Shaping a minibinder against a Brassica FBD domain-containing protein

The target is an FBD domain-containing protein from Brassica, or possibly one domain of it, and the binder is a 64-residue minibinder.

Target sequence: MPIFGDVTKLVVGITNITTLHLSADSLETFHFCCESMPVFNNLLNLSIESDKEKGWQVMPILLKSCPSLHTFEIKGLVHRETNKCGDACACIPGKHKEGVEEVCCLLTCQVKVLEISDYIGSSQELKQMRHFLGKLKCLESLEVSVDADNNDNSELLRDNLMTIPRISLKCNIQFI

Starting binder: MDEDEFAAVLAEIAEAFQNPLEPSELTAESEDEDGEIARIEITATQDEDGDLSARIRFSRYRRQ

A model of the two together, with the target as the first chain:
């Protein structure tokens, strides 16, 4: 089915990198076309691009595979929400508890810096931000860059974001 | 290029990451029988400290 074929050897071959940038199509390709995710022991910086038509199904396994991750950059929070988005996405299905379930990938994620760009403050984005801030317990900094077209609303966007509870009490929120 | 050939190209690119890198930009394309093109673009860099970075962009488009 996938037109990219098996990308497992590519993914395994880059496990020694410290910085990885993935487009929205790359996220889906890693999910659908990679048989197993290796561990990226040296990865410090992960940057992803999002697209409203591309999903985040790969994110739980990818984040769990980056044990040393320090900085997570997301260029756009809006992504395709499906009933299979995984627990990095705020669109979590209502019930999946009967028997043993894994801990949410975000609760084990050691990320200290979260950088969000193209933020417009929509309800979907706030829901996703609440999910991140409620789970990322090692977070020290949240840096948000707003879309230039929304600059007039930046004070409101900041106020709304500052009301979100943070599991990490040391987390500072900055608008760039 | 069929799927097996595309996978072999990806494996060659991955093998290059096992050795010292110079900054490079690598691309590969594959077209299926319906005319849909799968493309990969990889930019690899190495900084002064020897730290490796990769930018990977997969895309799909139809030649028109």
């Amino acid at each position: 089915m996938p037109i990219f074929g098996d990308v497992t050897k590519l993914v395994v071959g880059i496990t020694n990198i410290t910085t990885l940038h993935l487009s929205a199509d790359s996220l889906e390709t890693f999910h659908f076309c990679c048989e197993s995710m290796p561990v990226f022991n040296n990865l410090l910086n992960l940057s992803i691009e999002s697209d409203k038509e591309k999903g985040w199904q790969v994110m739980p396994i990818l984040l769990k595979s980056c044990p040393s991750l320090h900085t997570f950059e997301i260029k756009g929070l809006v992504h395709r929400e499906t009933n299979k988005c995984g627990d990095a996405c705020a669109c979590i299905p209502g019930k999946h508890k009967e028997g043993v379930e894994e801990v949410c990938c975000l609760l084990t994620c050691q990320v200290k810096v979260l950088e969000i760009s193209d933020y417009i403050g929509s309800s979907q984005e706030l829901k996703q931000m609440r999910h991140f801030l409620g789970k990322l317990k090692c977070l020290e900094s949240l840096e948000v860059s707003v879309d230039a077209d929304n600059n007039d609303n930046s004070e409101l966007l900041r106020d709304n974001l500052m009301t979100i509870p943070r599991i990490s009490l040391k987390c500072n929120i900055q608008f760039i | 290029m069929d799927e097996d050939e595309f996978a072999a190209v990806l494996a060659e690119i991955a093998e290059a990451f096992q050795n010292p890198l110079e900054p490079s930009e690598l691309t590969a394309e594959s077209e299926d029988e319906d005319g849909e093109i799968a493309r990969i673009e990889i930019t690899a860099t190495q900084d002064e400290d020897g730290d490796l970075s990769a930018r990977i962009r997969f895309s799909r488009y139809r030649r028109q």

The target's site comprises an N-terminal loop (Met1 to Val7), a helix carrying Leu10, Gly13 and Ile14, a loop and strand running from Asn16 to Leu22, and a second helix carrying Asp25, Ser26, Thr29 and Phe30. The binder lays its first helix against the target's first helix and pairs its third strand with the target's strand.

Every structure and binding effect here is computed, and none is measured. Each mutant is made from, and compared with, the best design so far, called the incumbent. Replacements are always in the binder.

1. The mutant combining Ile56 to Glu and Phe58 to Ala shows greatly reduced predicted binding. In the starting design, these third-strand side chains cover much of the site: Ile56 touches target Leu20 and Leu22, while Phe58 reaches target Phe4, Val7, Leu10 and the second helix. The mutant cannot be placed reliably, so its contacts are unknown. A charge among leucines and a lost ring could each be costly. The starting design remains the incumbent.

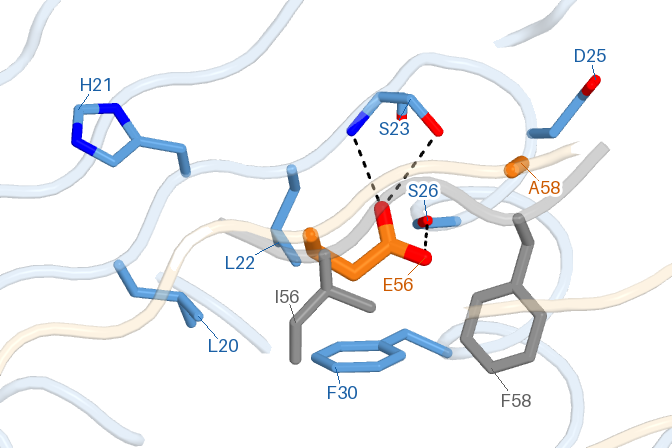
Ile56 to Glu and Phe58 to Ala near target Leu20, Leu22 and Ser26, with old side chains gray, new ones orange and target residues blue. These views use one predicted model apiece and draw its polar contacts as dashes; the text follows the consensus of the predictions, so the two can differ.

2. Predicted binding after Asp51 to Gln and Ala54 to Asn is weaker. On the incumbent's third strand, Asp51 rests against target Thr18, and Ala54 makes backbone hydrogen bonds with target Thr19 and His21. The mutant's position is again uncertain. A larger, polar residue at 54 may disturb the strand pairing, but the two effects cannot be separated. Neither replacement is kept.

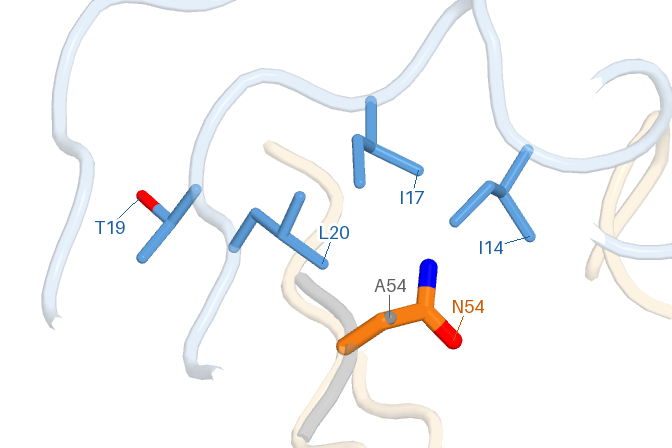
Ala54 to Asn, with target Ile14, Ile17, Thr19 and Leu20.

3. One would expect the mutant with Phe58 to Met and Arg60 to Gln to bind about as tightly as the incumbent. Methionine retains the ring's contacts with target Phe4, Asp25, Ser26 and Thr29, loses Val7 and Leu10, and adds a backbone hydrogen bond to Ser23. Gln60 keeps target Ile3 but releases Phe4. An aromatic ring at 58 therefore seems dispensable. The incumbent stands.

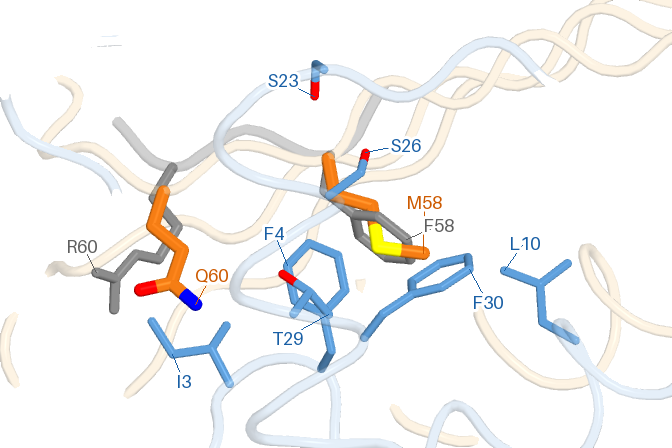
Phe58 to Met and Arg60 to Gln, with target Ile3, Phe4, Ser23, Ser26 and Thr29.

4. Predicted binding strength for the Ile13 to Val mutant seems level with the incumbent's. Both side chains reach target Leu10 from the binder's first helix, so the carbon that valine lacks apparently adds little. Ile13 stays.

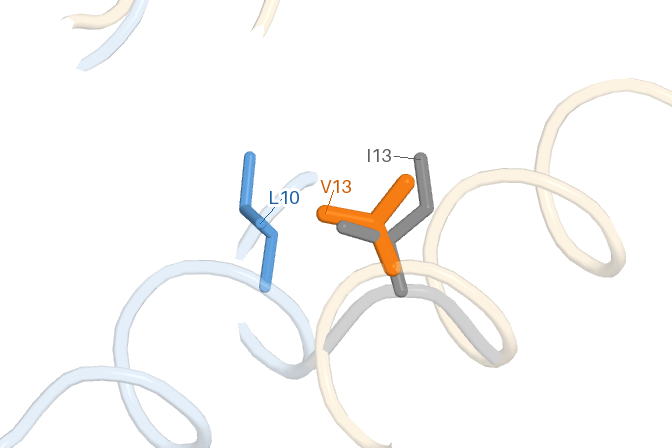
Ile13 to Val, beside target Leu10.

5. Glu3 to Gln with Glu36 to Asp gives no real change in computed affinity. Glu3, on the first helix, only grazes target Pro2, and glutamine finds no lasting partner. On the second strand, the shorter Asp36 loosens the contact with target Ile3. These peripheral contacts appear to contribute little, and the pair is set aside.

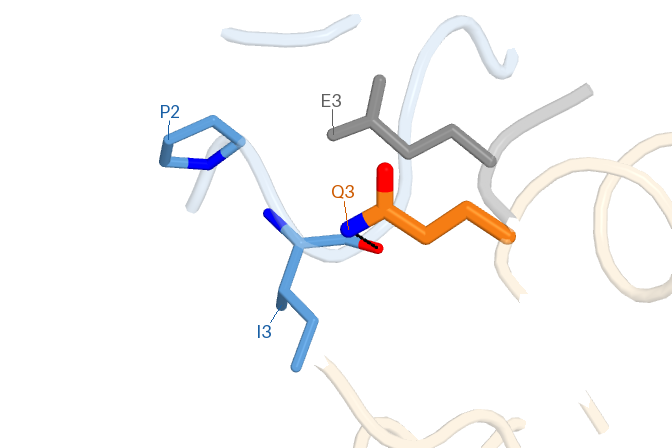
Glu3 to Gln, near target Pro2 and Ile3.

6. The mutant with Leu10 to Met and Ala38 to Ile shows essentially unchanged predicted binding. Like the leucine before it, the binder's Met10 lies against target Val7 and Leu10, a nonpolar patch suited to either. Ile38, on the second strand, keeps target Phe4 but loses Ile3, while binder Phe6 gains target Gly5, Asp6 and Val7. The new contacts bring no net benefit, and the incumbent stays.

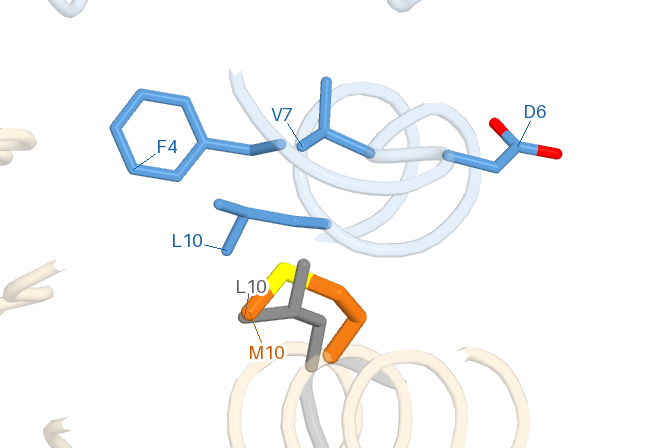
Leu10 to Met, with target Phe4, Asp6, Val7 and Leu10.

7. Predicted binding after Leu52 to Lys is stronger. Near the start of the third strand, lysine preserves leucine's contact with target Ile17 and its hydrogen bonding to Thr18, although the backbone bond to Thr19 is absent in this model. The contacts do not explain the gain. Perhaps lysine's carbon chain covers Ile17 while its charged tip sits comfortably in water. This mutant becomes the incumbent.

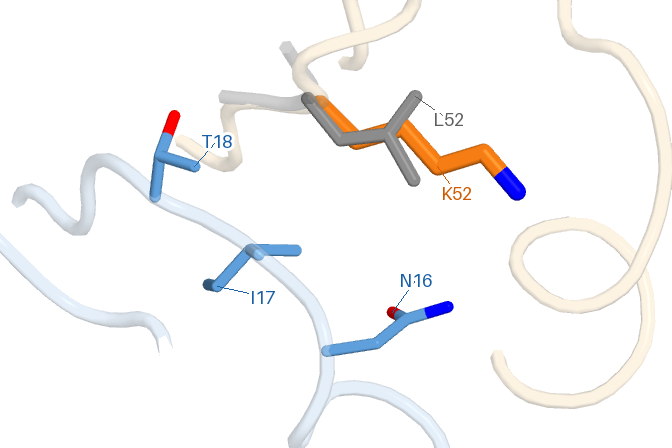
Leu52 to Lys, with target Asn16, Ile17 and Thr18.

8. One would expect the mutant with Ala14 to Gly and Ala38 to Asn to bind far more tightly than the incumbent. Ala14, on the first helix, sits against target Leu10 and Gly13, whereas glycine merely brushes these and Lys9. Asn38 keeps target Phe4 and gives up Ile3, and binder Arg55 gains a hydrogen bond to target His21. Removing a methyl group might let the helices settle together, but neither replacement is tested alone, and the contacts hardly account for so large a gain. Both are carried forward.

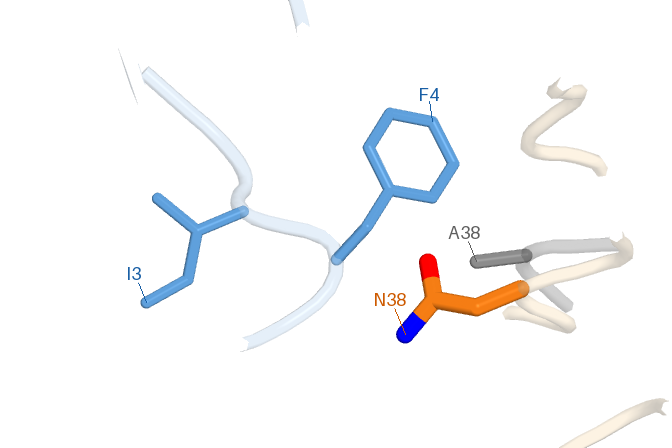
Ala38 to Asn, beside target Ile3 and Phe4.

9. Predicted binding strength for the mutant with Glu3 to Asp and Arg60 to Tyr seems about level with the incumbent's. Glu3 now skims target Gly5, and the shorter aspartate makes no persistent contact. Tyr60 leans on target Phe4 as arginine does, with no evident reward for pairing aromatic rings, while binder Ile56 loses target Phe30. Neither replacement is adopted.

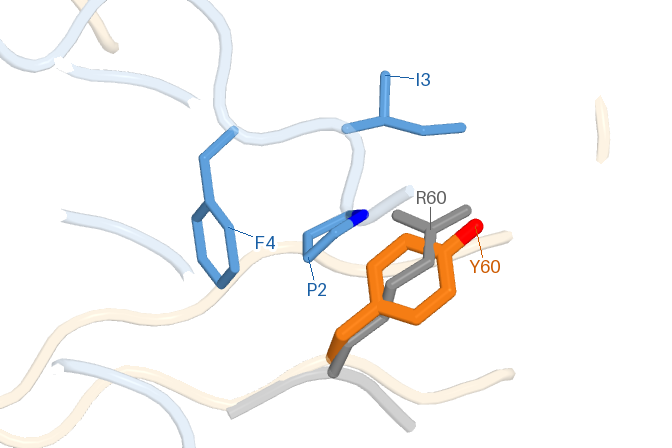
Arg60 to Tyr, with target Pro2, Ile3 and Phe4.

10. Glu3 to Arg with Phe58 to Arg gives a gain in computed affinity. Where glutamate hardly reaches the target, Arg3 hydrogen-bonds to the backbone of target Ile3 and lies along Ile3 and Phe4. Arg58 gives up the ring's contacts with target Val7 and Ser26 but keeps Phe4, forms a salt bridge with Asp25 and hydrogen-bonds to Thr29, despite the like charge of target Lys54 nearby. Binder Ser30 and Asp32 also gather around target Phe4, and binder Phe6 gains Gly5. Arginine's long stem and polar tip plausibly suit both mixed surfaces, though this mutant cannot apportion the credit. It becomes the incumbent.

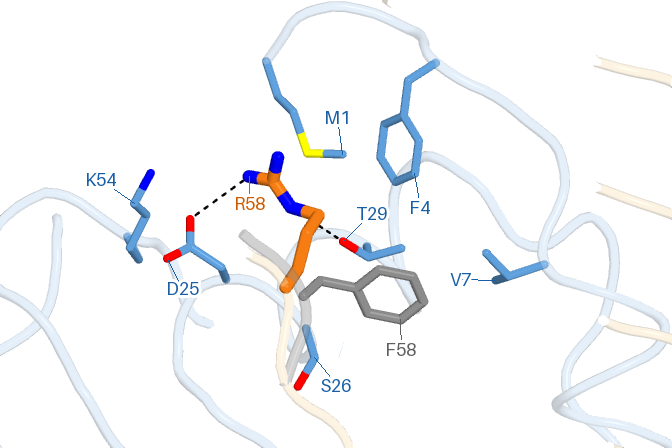
Phe58 to Arg, with target Phe4, Asp25, Thr29 and Lys54.

11. The Ala54 to Val mutant shows sharply reduced predicted binding. Valine preserves the backbone bonds to target Thr19 and His21 and adds contacts with Ile14, Ile17 and Leu20, which might look like progress. However, binder Phe17 loses target Ile17, Arg3 loses target Phe4 and Phe6 loses target Gly5. The likely reading is that there is little room here, so extra bulk displaces the binder's helix. Ala54 stays.

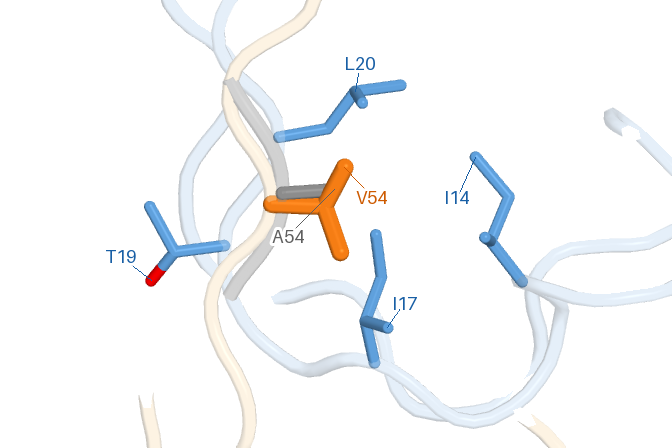
Ala54 to Val, among target Ile14, Ile17, Thr19 and Leu20.

12. Predicted binding after Phe17 to Leu is much weaker. From the first helix, the ring spans target Ile14 and Ile17, but leucine reaches only Ile14. A new contact between binder Gln18 and target Gly13 does not compensate. Hydrophobicity alone seems insufficient here, with the ring's size or shape mattering too. Phe17 is retained.

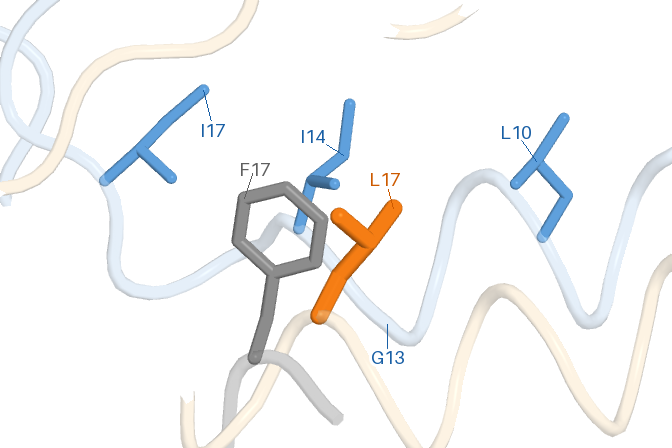
Phe17 to Leu, with target Leu10, Gly13, Ile14 and Ile17.

13. One would expect the Arg58 to Leu mutant to bind more weakly than the incumbent. Leucine touches target Phe4, Asp25, Ser26 and Thr29 but can form neither the salt bridge nor the side-chain hydrogen bond. Binder Arg3 and Ser30 also release target Phe4, although Arg60 picks up target Ile3. This single replacement shows that Arg58 itself matters in the incumbent, probably through its polar interactions, and it stays.

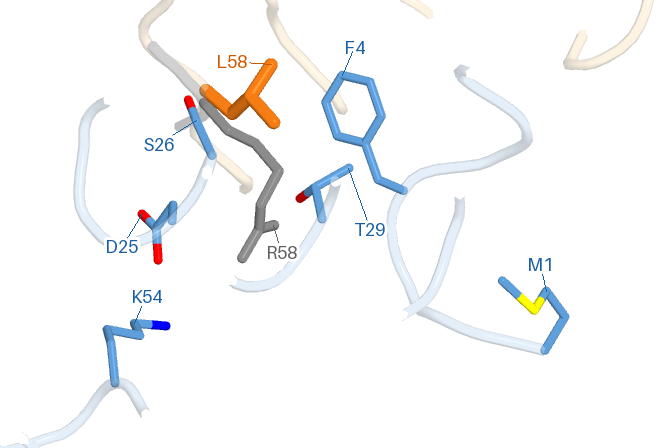
Arg58 to Leu, with target Phe4, Asp25, Ser26 and Thr29.

14. Predicted binding strength for the Gln18 to Tyr mutant seems far lower than the incumbent's. Gln18, on the first helix, hydrogen-bonds to the backbone of target Gly13. Tyrosine loses that bond and only brushes target Gly13, Thr15 and Asn16, while binder Phe6 and Ser30 lose contacts with the target's N-terminal loop. The flexible amide probably anchors the helix in a way the bulky ring cannot. The incumbent stands.

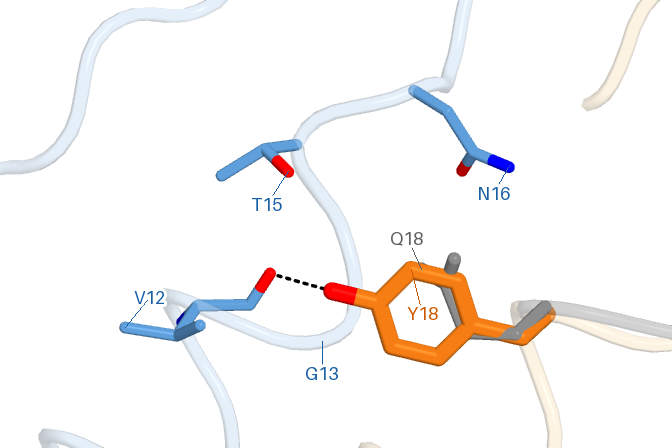
Gln18 to Tyr, near target Gly13, Thr15 and Asn16.

15. Glu33 to Ile with Arg57 to Asn gives a loss in computed affinity. Glu33, in a binder loop, pairs backbone to backbone with target Ile3. Ile33 makes no lasting contact, and binder Arg3, Ser30 and Asp32 all part from target Phe4. On the third strand, Asn57 touches target Ser23 just as arginine does. The contacts suggest a disturbed loop, but an effect of losing Arg57 cannot be excluded. Both replacements are dropped.

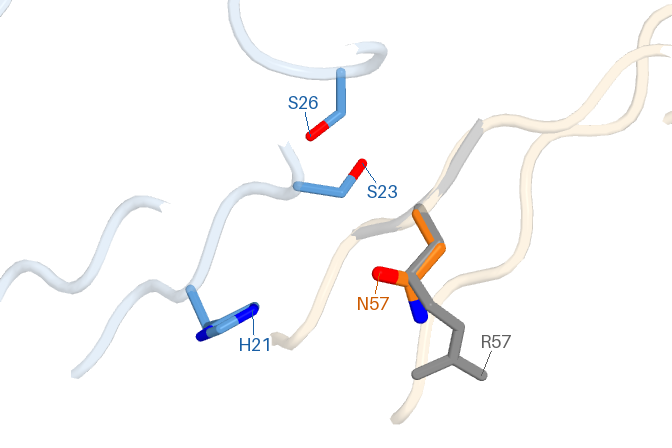
Arg57 to Asn, with target His21, Ser23 and Ser26.

16. The mutant with Leu10 to Asn and Ala54 to Val shows greatly reduced predicted binding. The binder's polar Asn10 keeps target Leu10 but loses Val7. Val54 again presses against target Ile14, Ile17 and Leu20, and contacts with the target's N-terminal loop again fall away. Because Val54 alone causes a large drop, the cost of Asn10 remains unknown. The incumbent is unchanged.

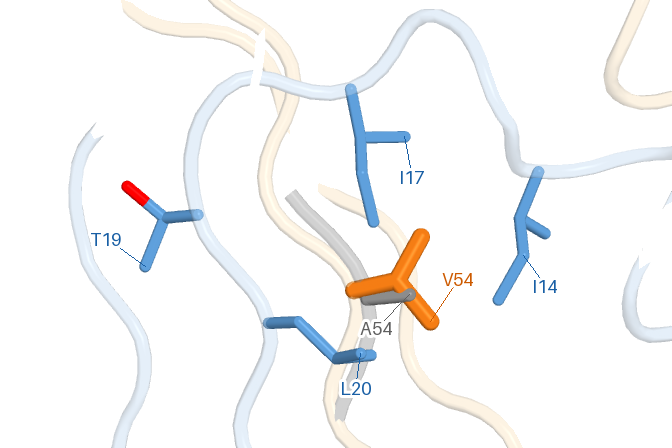
Ala54 to Val, with target Ile14, Ile17, Thr19 and Leu20.

17. Predicted binding after Phe6 to Met and Arg58 to Phe is weaker. On the first helix, Phe6 covers target Phe4 and Gly5, whereas methionine only grazes Phe4. The restored Phe58 regains target Val7 and Ser26 but forfeits the salt bridge to Asp25, and binder Arg3, Ser30 and Asp32 withdraw from target Phe4. This fits the preference for arginine at 58, though Met6 may share the blame. Neither is kept.

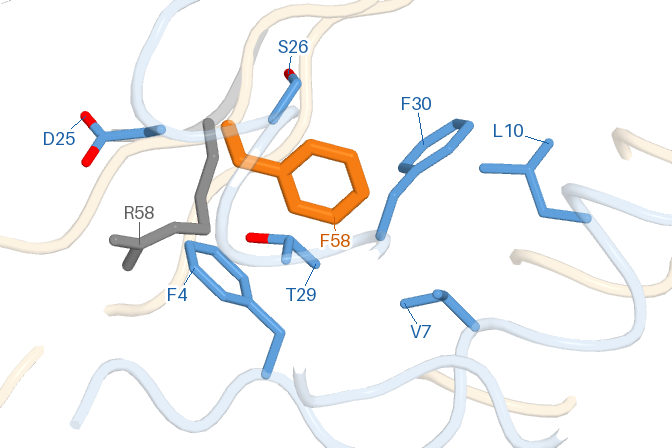
Arg58 to Phe, with target Phe4, Val7, Asp25, Ser26 and Thr29.

18. One would expect the mutant with Ala54 to Thr and Arg57 to Thr to bind far more weakly than the incumbent. Thr57 keeps the contact with target Ser23. Thr54, branched like valine, keeps its backbone bonds and meets target Ile14 and Ile17, while binder Phe17, Arg3 and Phe6 lose the same contacts as with Val54 alone. That repetition suggests crowding at 54, although Thr57 may contribute. The incumbent stays.

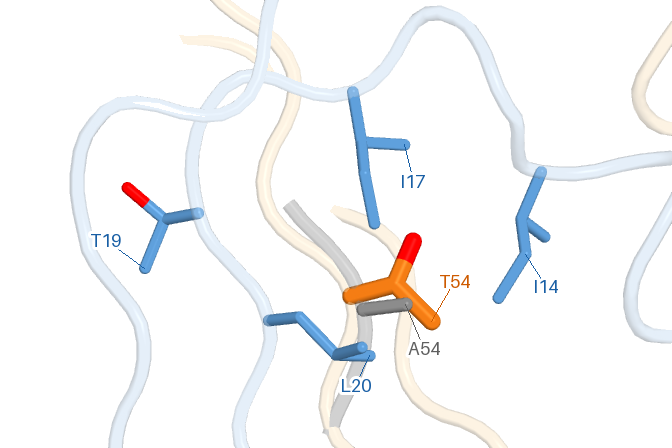
Ala54 to Thr, among target Ile14, Ile17, Thr19 and Leu20.

The best design overall is mutant 10, which carries Glu3 to Arg, Ala14 to Gly, Ala38 to Asn, Leu52 to Lys and Phe58 to Arg. Its interface is modelled with confidence, and it is predicted to bind far better than the starting design.

Final binder: MDRDEFAAVLAEIGEAFQNPLEPSELTAESEDEDGEINRIEITATQDEDGDKSARIRRSRYRRQ

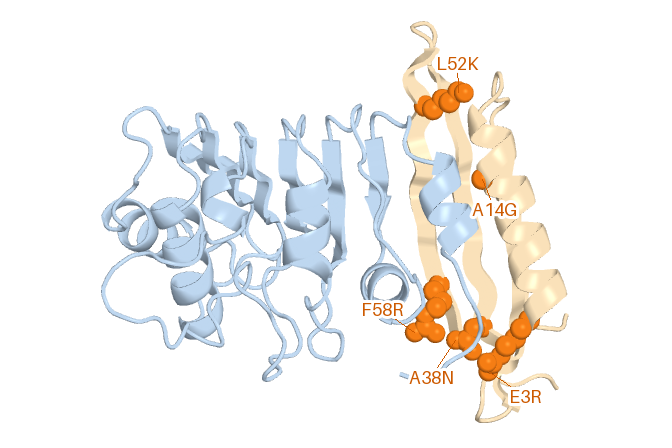
The final complex, with the target pale blue, the binder pale orange and side chains that differ from the start as orange spheres.

The predictions favor a binder whose third strand pairs with the target's strand through the backbones of residues 52, 54 and 56. They favor lysine over leucine at 52, a small alanine at 54, and keeping nonpolar Ile56 against target Leu20 and Leu22. At 58 they favor arginine, which touches target Phe4 while engaging Asp25 and Thr29.

On the binder's first helix, they favor Phe17 across target Ile14 and Ile17, Gln18 bonded to the backbone of target Gly13, and nonpolar residues at 10 and 13, where similar side chains are tolerated. Gly14 and Asn38 are supported as a pair. The favored arrangement also surrounds the target's N-terminal loop with Arg3, Phe6 and residues 30 to 33, though their individual contributions are untested.

The predictions argue against extra bulk at 54, leucine at 17, tyrosine at 18, leucine in place of Arg58, and Glu56 combined with Ala58. As position 54 suggests, a new hydrophobic contact is best avoided when it pushes the rest of the binder out of place.